Substitutions in an antibody Fv against an Actinomycetes RidA family protein

The target was a RidA family protein from Actinomycetes: MSSAVTLIRSSSLSDVAEYAYAASAAVGSRLIFLAGACPLNEDGTTAAVGDYAGQAAKAVENMRIALADAGASINDVISTRVLVASSKQKDLGTAWEVVRAAFGDHDVPSTLMGVTVLGYHDQLVEIEAVAAVLDS

The starting Fv, numbered sequentially along each chain: VH: EVKLEESGGGLVQPGGSMKLSCATSGFDFSKTKMDWVRQSPEKGLEWVAEIKGPDYKSATYYAESVKGRFTISRDDSKRRVYLQMNTLRAEDTGIYYCTGSKRRGPGFKYWGQGTLVTVSA VL: DVVMTQTPLSLPVSLGNQASISCRSSQSLDFGFVSAYLHWYLQKPGQSPKLLIYKVSKRASGVPDRFSGSGSGTDFTLKISRVEAEDLGVYFCSQSQYRPPTFGSGTKLEIK

This is the structural model for those sequences.
């Protein structure tokens, strides 16, 4: 079964990027806009307080659930943005490594940025995602 | 089991030509960038050329010392990489290794056993 | 081109002792939020090079945990906590961050 998402590589841009520089959705695909995945437990508390890697893992888990509820999987994601509450590149790298590993070979176009504060109490990480699927 | 097997080396006179071949198996060749790396006592390990997979339009890159003389190519249907070497010089003498790595991976993950190229009168 | 300088060039060591090999790059390999593309290879006698450590500190498949890598900027180190006879050979550092990728001149590990 063909994916709706095609990752587009560049022969001109730097090889060091850990993401494809672009992706396209197939004609006739359905776009899915996810709310930012936050590291919330079922009871509404923030998981892994003070732990960038742990919060990234929980945010990925919650993103997978949201994708499944929408009839998609992580391989249907076409774009992400990874938001990290920190001014230190080390903390961004800690969160990024977890998110990057979760996507595996599906290295989607992505933005990584540090932010001053995220919306939930004790929140350090948030993952925005867009997906595309072909309904049969 | 990953396998890379170089062939085509041997003795050649300065100014001559030679074509190296690398047969590969055991990995997704189409998603693997391929390189040639050579080794000599004088210069140690030296990168020679790179060819990317078809997702990158099989883009090629060359060391300055071989640019214009060497051509790297690939046949994805046969899972082979080639190095056409023209206008050979004594300083091109060495063991030539076929190497590969998946994108985002280590620079040279897979290595063949090498083929010796000797450029001598 | 980025020049990779290894020290020492020859390293005699007794079995069971620690070995430490230094690699210095002519320009910083600091890259921001991800590990530098600095790798270590071992070439045993009569064999081709084999990947040992990639991206500073990650062990390749099948590499024992007595091998560790560290460093940042221009200074990188490979350590072998307890040298075994099978560790004999020439160790090379390499950077694949900037084109052309380049290699150090090698460190020959010799058992006393």
């Amino acid at each position: 079964m063909s994916s709706a998402v095609t990752l587009i590589r560049s022969s001109s841009l730097s090889d060091v990027a850990e993401y494809a520089y672009a992706a396209s959705a197939a004609v006739g695909s359905r776009l899915i806009f996810l709310a930012g995945a936050c590291p919330l437990n079922e009871d509404g508390t923030t998981a892994a307080v003070g732990d960038y890697a742990g919060q990234a893992a929980k945010a990925v888990e919650n993103m997978r659930i949201a994708l499944a509820d929408a009839g998609a999987s992580i391989n249907d994601v076409i774009s992400t943005r990874v938001l990290v509450a920190s001014s230190k590149q080390k903390d961004l790298g800690t969160a990024w490594e977890v998110v990057r590993a979760a996507f595996g070979d599906h290295d989607v176009p992505s933005t990584l940025m540090g932010v001053t504060v995220l919306g939930y109490h004790d929140q350090l990480v948030e993952i925005e995602a867009v997906a595309a699927v072909l309904d049969s | 089991e990953v396998k890379l097997e170089e062939s085509g080396g041997g003795l050649v006179q300065p100014g001559g030509s030679m074509k190296l071949s690398c047969a590969t198996s055991g990995f997704d060749f189409s998603k693997t960038k391929m390189d040639w790396v050579r080794q000599s006592p004088e210069k140690g390990l030296e990168w020679v050329a790179e060819i990317k997979g078809p997702d990158y339009k099989s883009a090629t890159y060359y060391a300055e010392s071989v640019k214009g003389r060497f051509t790297i190519s690939r046949d994805d249907s046969k899972r082979r990489v080639y190095l056409q070497m023209n206008t050979l010089r004594a300083e091109d003498t060495g063991i030539y290794y076929c190497t590969g790595s998946k994108r985002r991976g280590p620079g040279f993950k897979y290595w063949g056993q090498g083929t010796l190229v000797t450029v001598s009168a | 081109d980025v020049v990779m300088t290894q020290t020492p060039l020859s390293l005699p060591v007794s079995l069971g002792n620690q070995a430490s090999i230094s690699c210095r790059s002519s320009q910083s390999l600091d890259f921001g939020f991800v590990s530098a593309y600095l790798h270590w290879y071992l070439q045993k006698p009569g064999q081709s090079p084999k990947l040992l450590i990639y991206k500073v500190s990650k062990r390749a498949s099948g590499v024992p945990d007595r091998f560790s890598g560290s460093g940042s900027g221009t200074d990188f180190t490979l350590k072998i906590s307890r040298v075994e006879a099978e560790d004999l050979g020439v160790y090379f550092c390499s950077q694949s961050q900037y084109r052309p990728p380049t290699f150090g001149s090698g460190t020959k590990l010799e058992i006393k």

All the structures and binding outcomes here came from computation, and none was measured.

1. The first mutant combined light-chain F33→L and Y37→S, both in CDR-L1. In the starting design, which served as the parent, F33 lay against target L92, G93, W96 and L112, while Y37 rested on target V16. The way I see it, the pair was a large predicted loss for binding, and the parent stayed. No reliable bound pose emerged, so there were no new contacts to inspect. Removing two aromatic rings probably cost hydrophobic packing, but this mutant alone could not divide the blame.

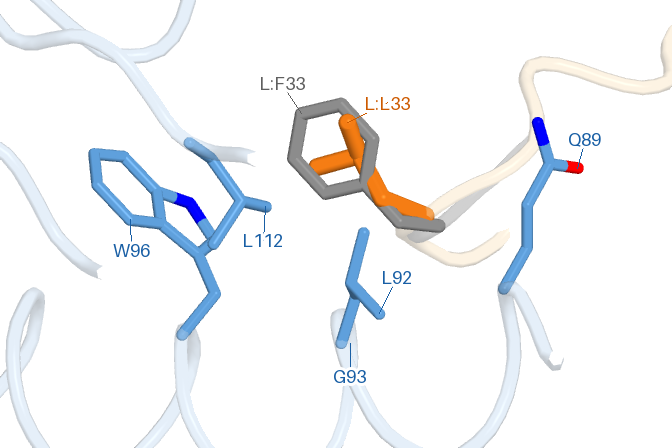
Light-chain F33→L, with the old side chain in gray, the new one in orange, and target Q89, L92, G93, W96 and L112 in blue. Throughout, dashed lines are the polar contacts of just the one model drawn; the description keeps to bonds found in a majority of the models.

2. Heavy-chain Y56→L in CDR-H2 came with light-chain F31→L in CDR-L1. The tyrosine had leaned on target R9, and the phenylalanine on target V16. Against the parent, these substitutions were predicted to leave binding about the same, and neither was kept. Heavy-chain L56 contacted target R9, S10 and S11, and light-chain L31 still met V16. Elsewhere, heavy-chain D55 gained a salt bridge to target R9, while heavy-chain R103 lost its hydrogen bond to the backbone of target D105. Leucine apparently supplied enough nonpolar surface to stand in for both rings.

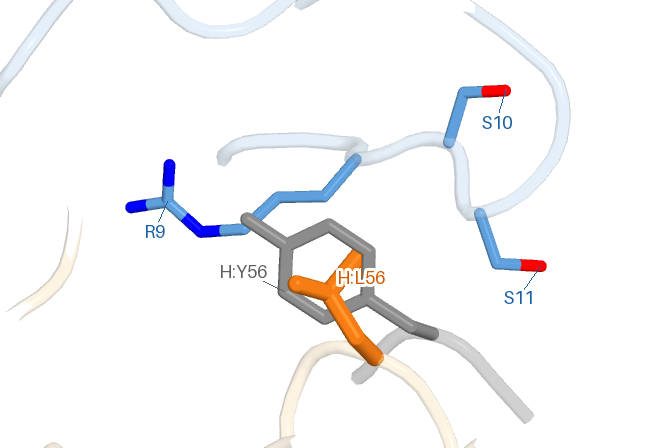
Heavy-chain Y56→L beside target R9, S10 and S11.

3. Heavy-chain S58→Y enlarged a CDR-H2 residue that had no consistent contact with the target. The substitution had a neutral influence on predicted binding and was not carried forward. The tyrosine found no lasting partner either, which suggests that the extra aromatic surface sat where the target could make no use of it.

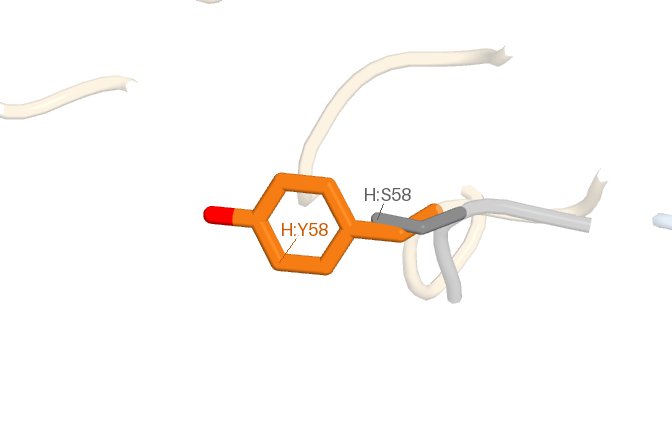
Heavy-chain S58→Y, with no target residue near enough to be drawn.

4. Heavy-chain Y56→K put a positive charge in place of the CDR-H2 ring that lay against target R9. I read the prediction as a loss for binding, so the tyrosine stayed. The complex could not be modelled with confidence, leaving the reason a matter of inference. Since leucine had been tolerated here, repulsion between the lysine and the target arginine seemed a likelier cause than the missing ring.

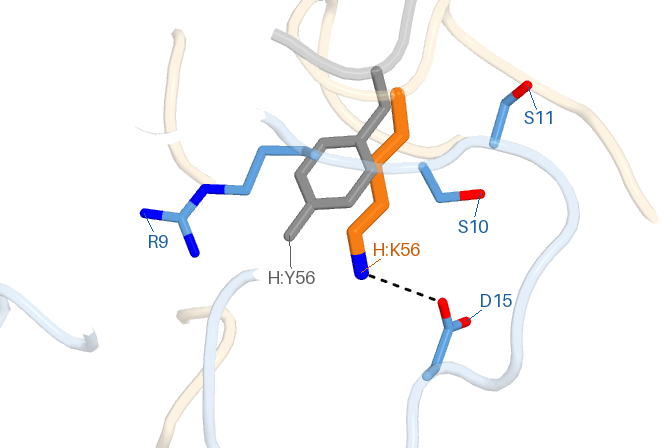
Heavy-chain Y56→K with target R9, S10, S11 and D15.

5. This mutant paired heavy-chain A59→L in CDR-H2 with light-chain Y37→S in CDR-L1. The alanine had only grazed target S11, whereas the tyrosine sat against target V16. Compared with the parent, the result was predicted to be a poorer binder, and both substitutions were dropped. Heavy-chain L59 made fuller contact with S11, but light-chain S37 had no stable hold on the target. My guess is that serine was too short and polar to cover V16, although an unfavorable effect of the leucine could not be excluded.

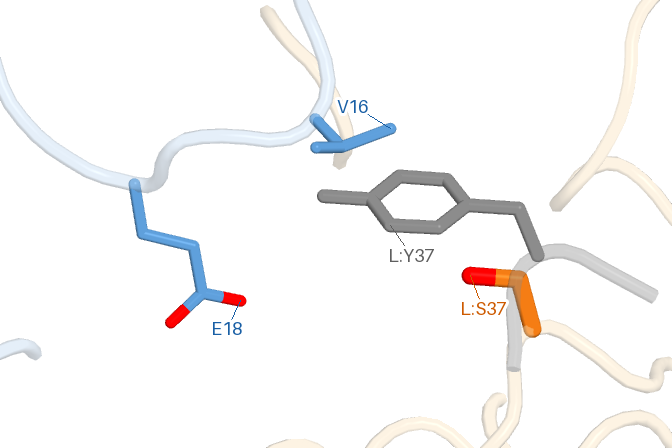
Light-chain Y37→S next to target V16 and E18.

6. Heavy-chain R103→F replaced a CDR-H3 arginine that formed a salt bridge with target D107 and a hydrogen bond to the backbone of target D105. It had also pressed against target R9, bringing like charges together. The substitution made little difference to computed binding, and the parent stood. The phenylalanine made no persistent target contact, so a well-connected residue had proved dispensable. Perhaps relief from the repulsion with R9 offset the lost polar interactions.

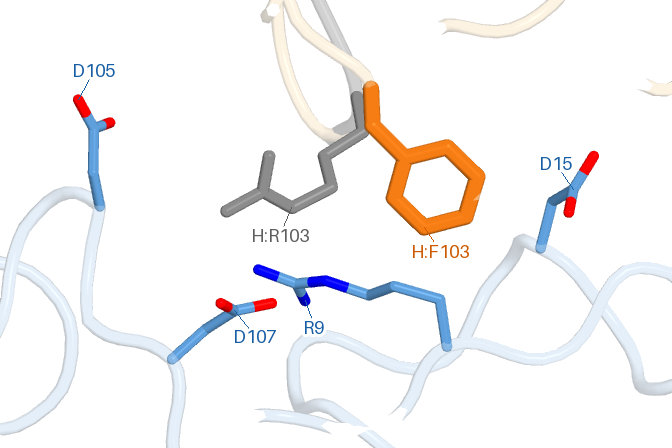
Heavy-chain R103→F with target R9, D15, D105 and D107.

7. Light-chain V34→L and S35→V changed neighboring positions in CDR-L1. V34 had rested against target E18, and S35 had no regular partner. As I see it, the pair was a predicted gain for binding, and this mutant became the parent. Light-chain V35 now lay against target E97, a helix residue, while L34 only brushed target V16 and E18. The heavy chain shifted too: K52 settled against target D15, K102 met target D105, and R103 traded its contact with target R9 for proximity to the like-charged target R100. Heavy-chain R104 was no longer close to R9, and heavy-chain Y61 lost its hydrogen bond to the backbone of target S11. Valine may have helped by covering the aliphatic part of E97, but with two substitutions and such widespread changes, neither could take the credit alone.

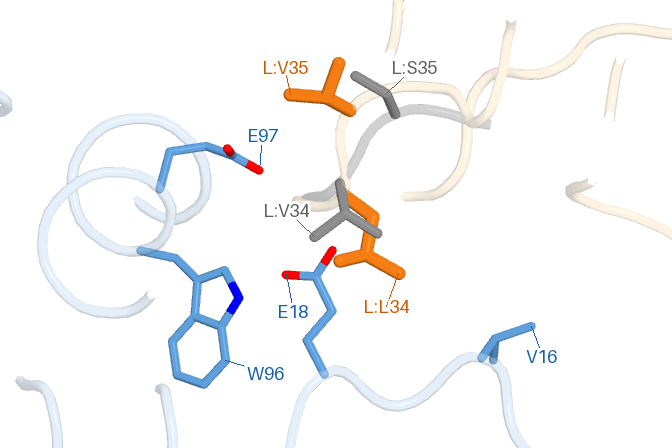
Light-chain V34→L and S35→V with target V16, E18, W96 and E97.

8. Heavy-chain K102→V removed a CDR-H3 lysine that lay against target D105 and formed a salt bridge with it. Against the new parent, the mutant was predicted to bind less well and was set aside. The valine did not engage the target. Heavy-chain K52 lost its packing against target D15, and light-chain V35 came off target E97. Heavy-chain R104 exchanged its salt bridge to D15 for one to target D107 and picked up target E18, while heavy-chain Y61 regained its bond to target S11. The cost could have come from the missing charge pair or from the way a β-branched residue reshaped the loop.

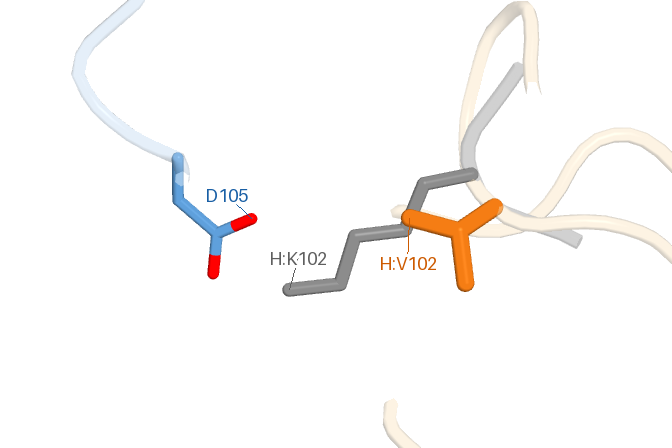
Heavy-chain K102→V beside target D105.

9. Light-chain K58→Y changed a CDR-L2 lysine that was salt-bridged to target E97. Its influence on modelled binding was neutral, and the lysine was retained. The tyrosine formed a hydrogen bond to the same glutamate. One polar interaction seemed to replace the other, which is plausible because salt bridges near solvent often give only a small net benefit.

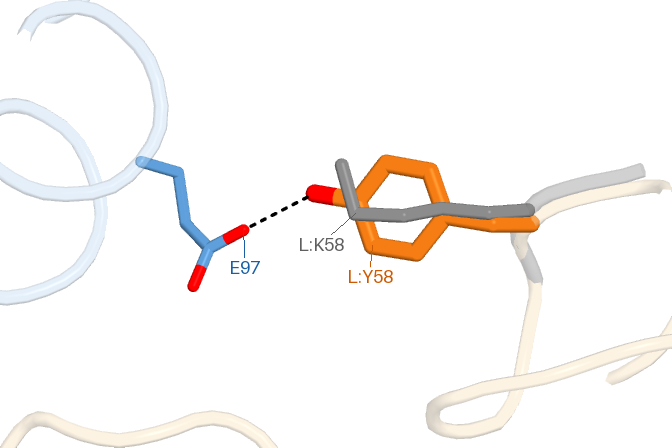
Light-chain K58→Y beside target E97.

10. Light-chain Q97→M altered a CDR-L3 residue that made only glancing contact with target V16. To my eye, the prediction was a gain for binding, and M97 joined L34 and V35 in the parent's light chain. The methionine touched V16 just as lightly, so the contacts did not explain the improvement. A less polar side chain may have suited the surroundings of that valine or supported the nearby loops, but that is speculation.

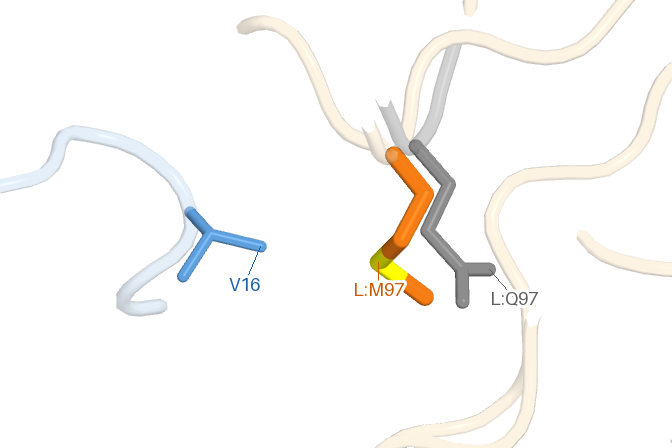
Light-chain Q97→M near target V16.

11. Light-chain F33→L was now made alone, at the CDR-L1 position that nestled against target L92, G93, W96 and L112. Relative to the parent, it was predicted to leave a far poorer binder, and F33 stayed. The leucine reached only L112, on a target strand, and lost the helix residues L92, G93 and W96. Hydrophobic character alone was apparently insufficient, and the broad, flat ring seemed necessary to span helix and strand. This substitution might therefore have accounted for much of the first mutant's loss, though the parents differed.

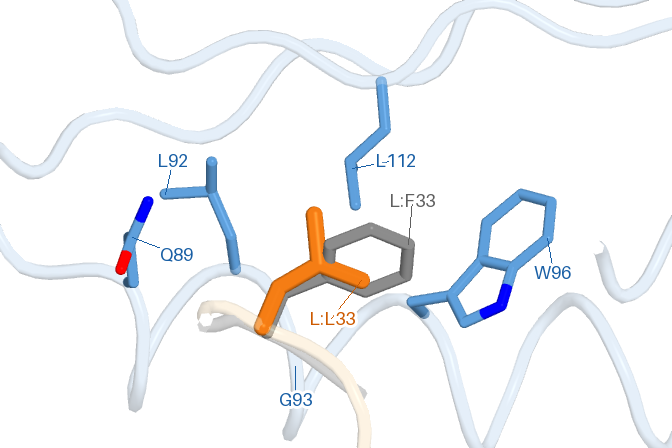
Light-chain F33→L among target Q89, L92, G93, W96 and L112.

12. Light-chain F33→D placed a short acidic side chain where the ring had met target L92, G93, W96 and L112. The substitution strongly disfavored predicted binding and was discarded. No trustworthy pose was obtained. Aspartate presumably lacked the necessary reach, as leucine had, and would also have had to shed water from its charge to sit on a nonpolar patch.

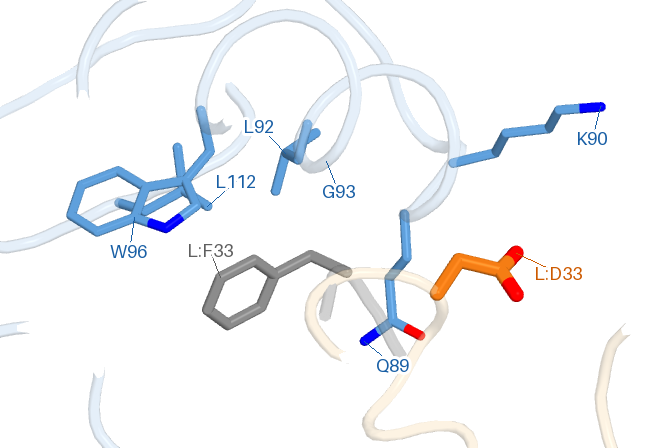
Light-chain F33→D among target Q89, K90, L92, G93, W96 and L112.

13. Heavy-chain Y56→W enlarged the CDR-H2 aromatic that leaned on target R9. The way I read it, this was a non-event for predicted binding, and the parent was unchanged. The tryptophan lay against R9 much as the tyrosine had. Taken with the leucine and lysine mutants, this suggested that the position accepted various bulky, uncharged side chains without rewarding extra size.

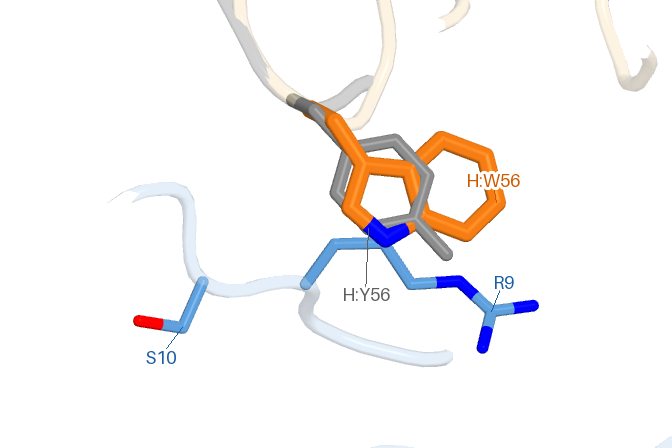
Heavy-chain Y56→W beside target R9 and S10.

14. Heavy-chain K102→S returned to the CDR-H3 lysine that touched target D105 and paired with its charge. Against the parent, the mutant was expected to bind about equally well, and it was not adopted. The serine had no lasting target contact. In the heavy chain, D55 gained a salt bridge to target R9, Y61 bonded to the backbone of target S11, and R103 left target R100 for R9, while K52 and R104 lost packing against target D15. Because serine also gave up the D105 salt bridge, that loss alone was a poor explanation for the valine result. Valine's shape, these compensating contacts or the different parent may have made the difference.

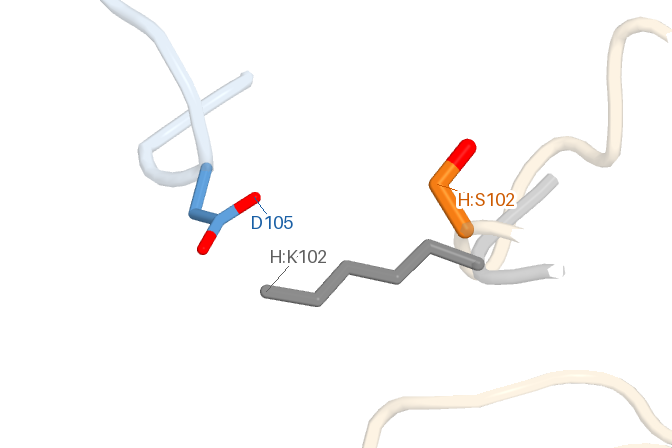
Heavy-chain K102→S beside target D105.

15. Heavy-chain D55→E lengthened an acidic CDR-H2 residue that rested against target R9. The substitution was neutral for computed binding, so the aspartate stayed. The glutamate kept that contact and added a salt bridge to R9. The attraction may have been cancelled by the cost of desolvating and ordering a longer, more flexible side chain.

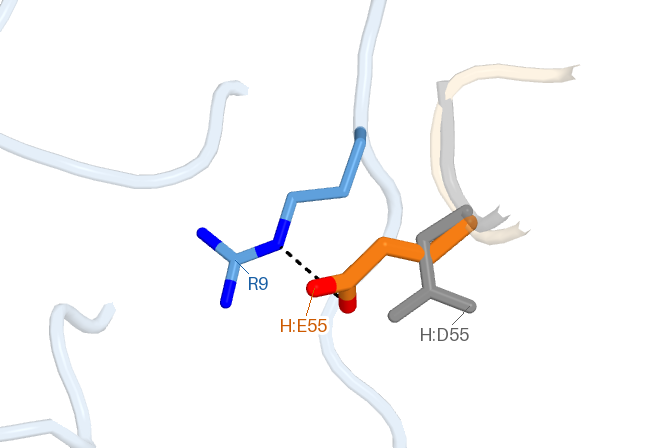
Heavy-chain D55→E beside target R9.

16. Heavy-chain K31→D in CDR-H1 was combined with heavy-chain S58→Y in CDR-H2. Neither original residue had a steady partner on the target. I would call the pair a non-event for predicted binding, and neither was kept. Y58 again stayed clear of the target, while D31 sat near the like charge of target D105. Heavy-chain K52 lost packing against target D15, and light-chain Y37 lost both its packing and its backbone hydrogen bond with target V16. These changes looked unfavorable, so the contacts did not account for the neutral result.

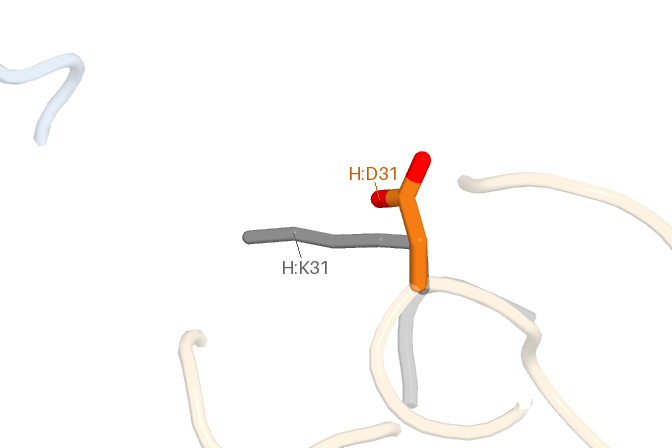
Heavy-chain K31→D, with no target residue close enough to appear.

17. Light-chain G32→D added a side chain to a CDR-L1 glycine that just skimmed target Q89. Compared with the parent, the mutant was predicted to be a much poorer binder, and the glycine was retained. The aspartate still only skimmed Q89, and light-chain Y37 lost its packing against target V16. That contact had also vanished in the previous mutant without harm, so it hardly explained the drop. More likely, glycine allowed a backbone shape that positioned the adjacent F33, or a charge was unwelcome so near the hydrophobic patch.

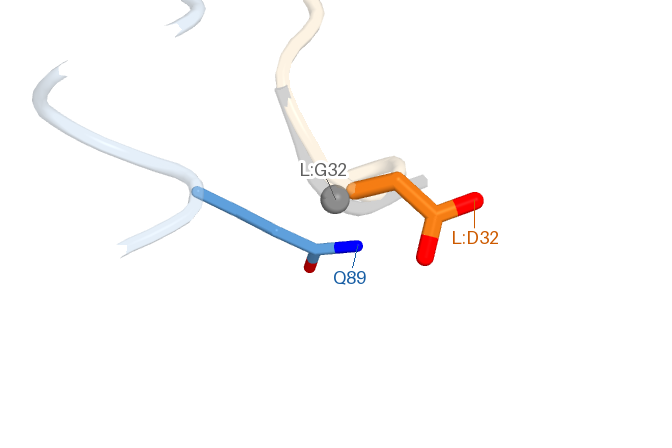
Light-chain G32→D near target Q89.

The best design overall carried light-chain V34→L, S35→V and Q97→M, with the heavy chain unchanged. It was predicted to bind far better than the starting Fv, although confidence in its modelled interface was only moderate.

Its sequence: VH: EVKLEESGGGLVQPGGSMKLSCATSGFDFSKTKMDWVRQSPEKGLEWVAEIKGPDYKSATYYAESVKGRFTISRDDSKRRVYLQMNTLRAEDTGIYYCTGSKRRGPGFKYWGQGTLVTVSA VL: DVVMTQTPLSLPVSLGNQASISCRSSQSLDFGFLVAYLHWYLQKPGQSPKLLIYKVSKRASGVPDRFSGSGSGTDFTLKISRVEAEDLGVYFCSQSMYRPPTFGSGTKLEIK

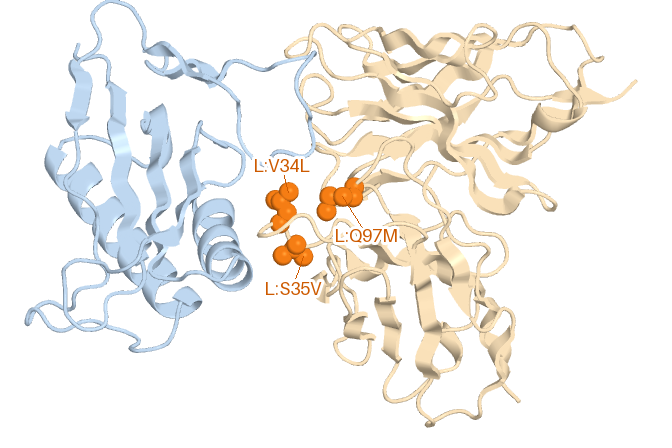
The whole final complex, with the target in pale blue, the Fv in pale orange, and the side chains that differ from the start as orange spheres.

For this target, the predictions favored above all a phenylalanine at light-chain 33, spanning target L92, G93, W96 and L112, with glycine beside it at light-chain 32. They also favored the aliphatic pair L34 and V35 in the light chain, against target E18 and E97, and methionine at light-chain 97 for reasons the contacts left unclear. Light-chain Y37, which covered target V16 and hydrogen-bonded to its backbone and to target E18, looked worth keeping, though it was never changed alone.

Around that core, the favored design met the target's acidic residues with basic ones. Heavy-chain K52 and R104 and light-chain R99 paired with target D15, light-chain K55 with target E18 and E97, and light-chain K58 with E97. Heavy-chain K102 and R103 paired with target D105 and D107, respectively. Of these, only light-chain K58 and heavy-chain K102 and R103 were substituted, and each tolerated an uncharged replacement, so none of their salt bridges appeared essential. Heavy-chain 56 suited a bulky, uncharged residue against target R9.

The predictions argued against a smaller or charged residue at light-chain 33, aspartate at light-chain 32, lysine at heavy-chain 56, valine at heavy-chain 102 and, less certainly, serine at light-chain 37. They gave no reward for extra bulk at heavy-chain 58 or for an added salt bridge from heavy-chain 55.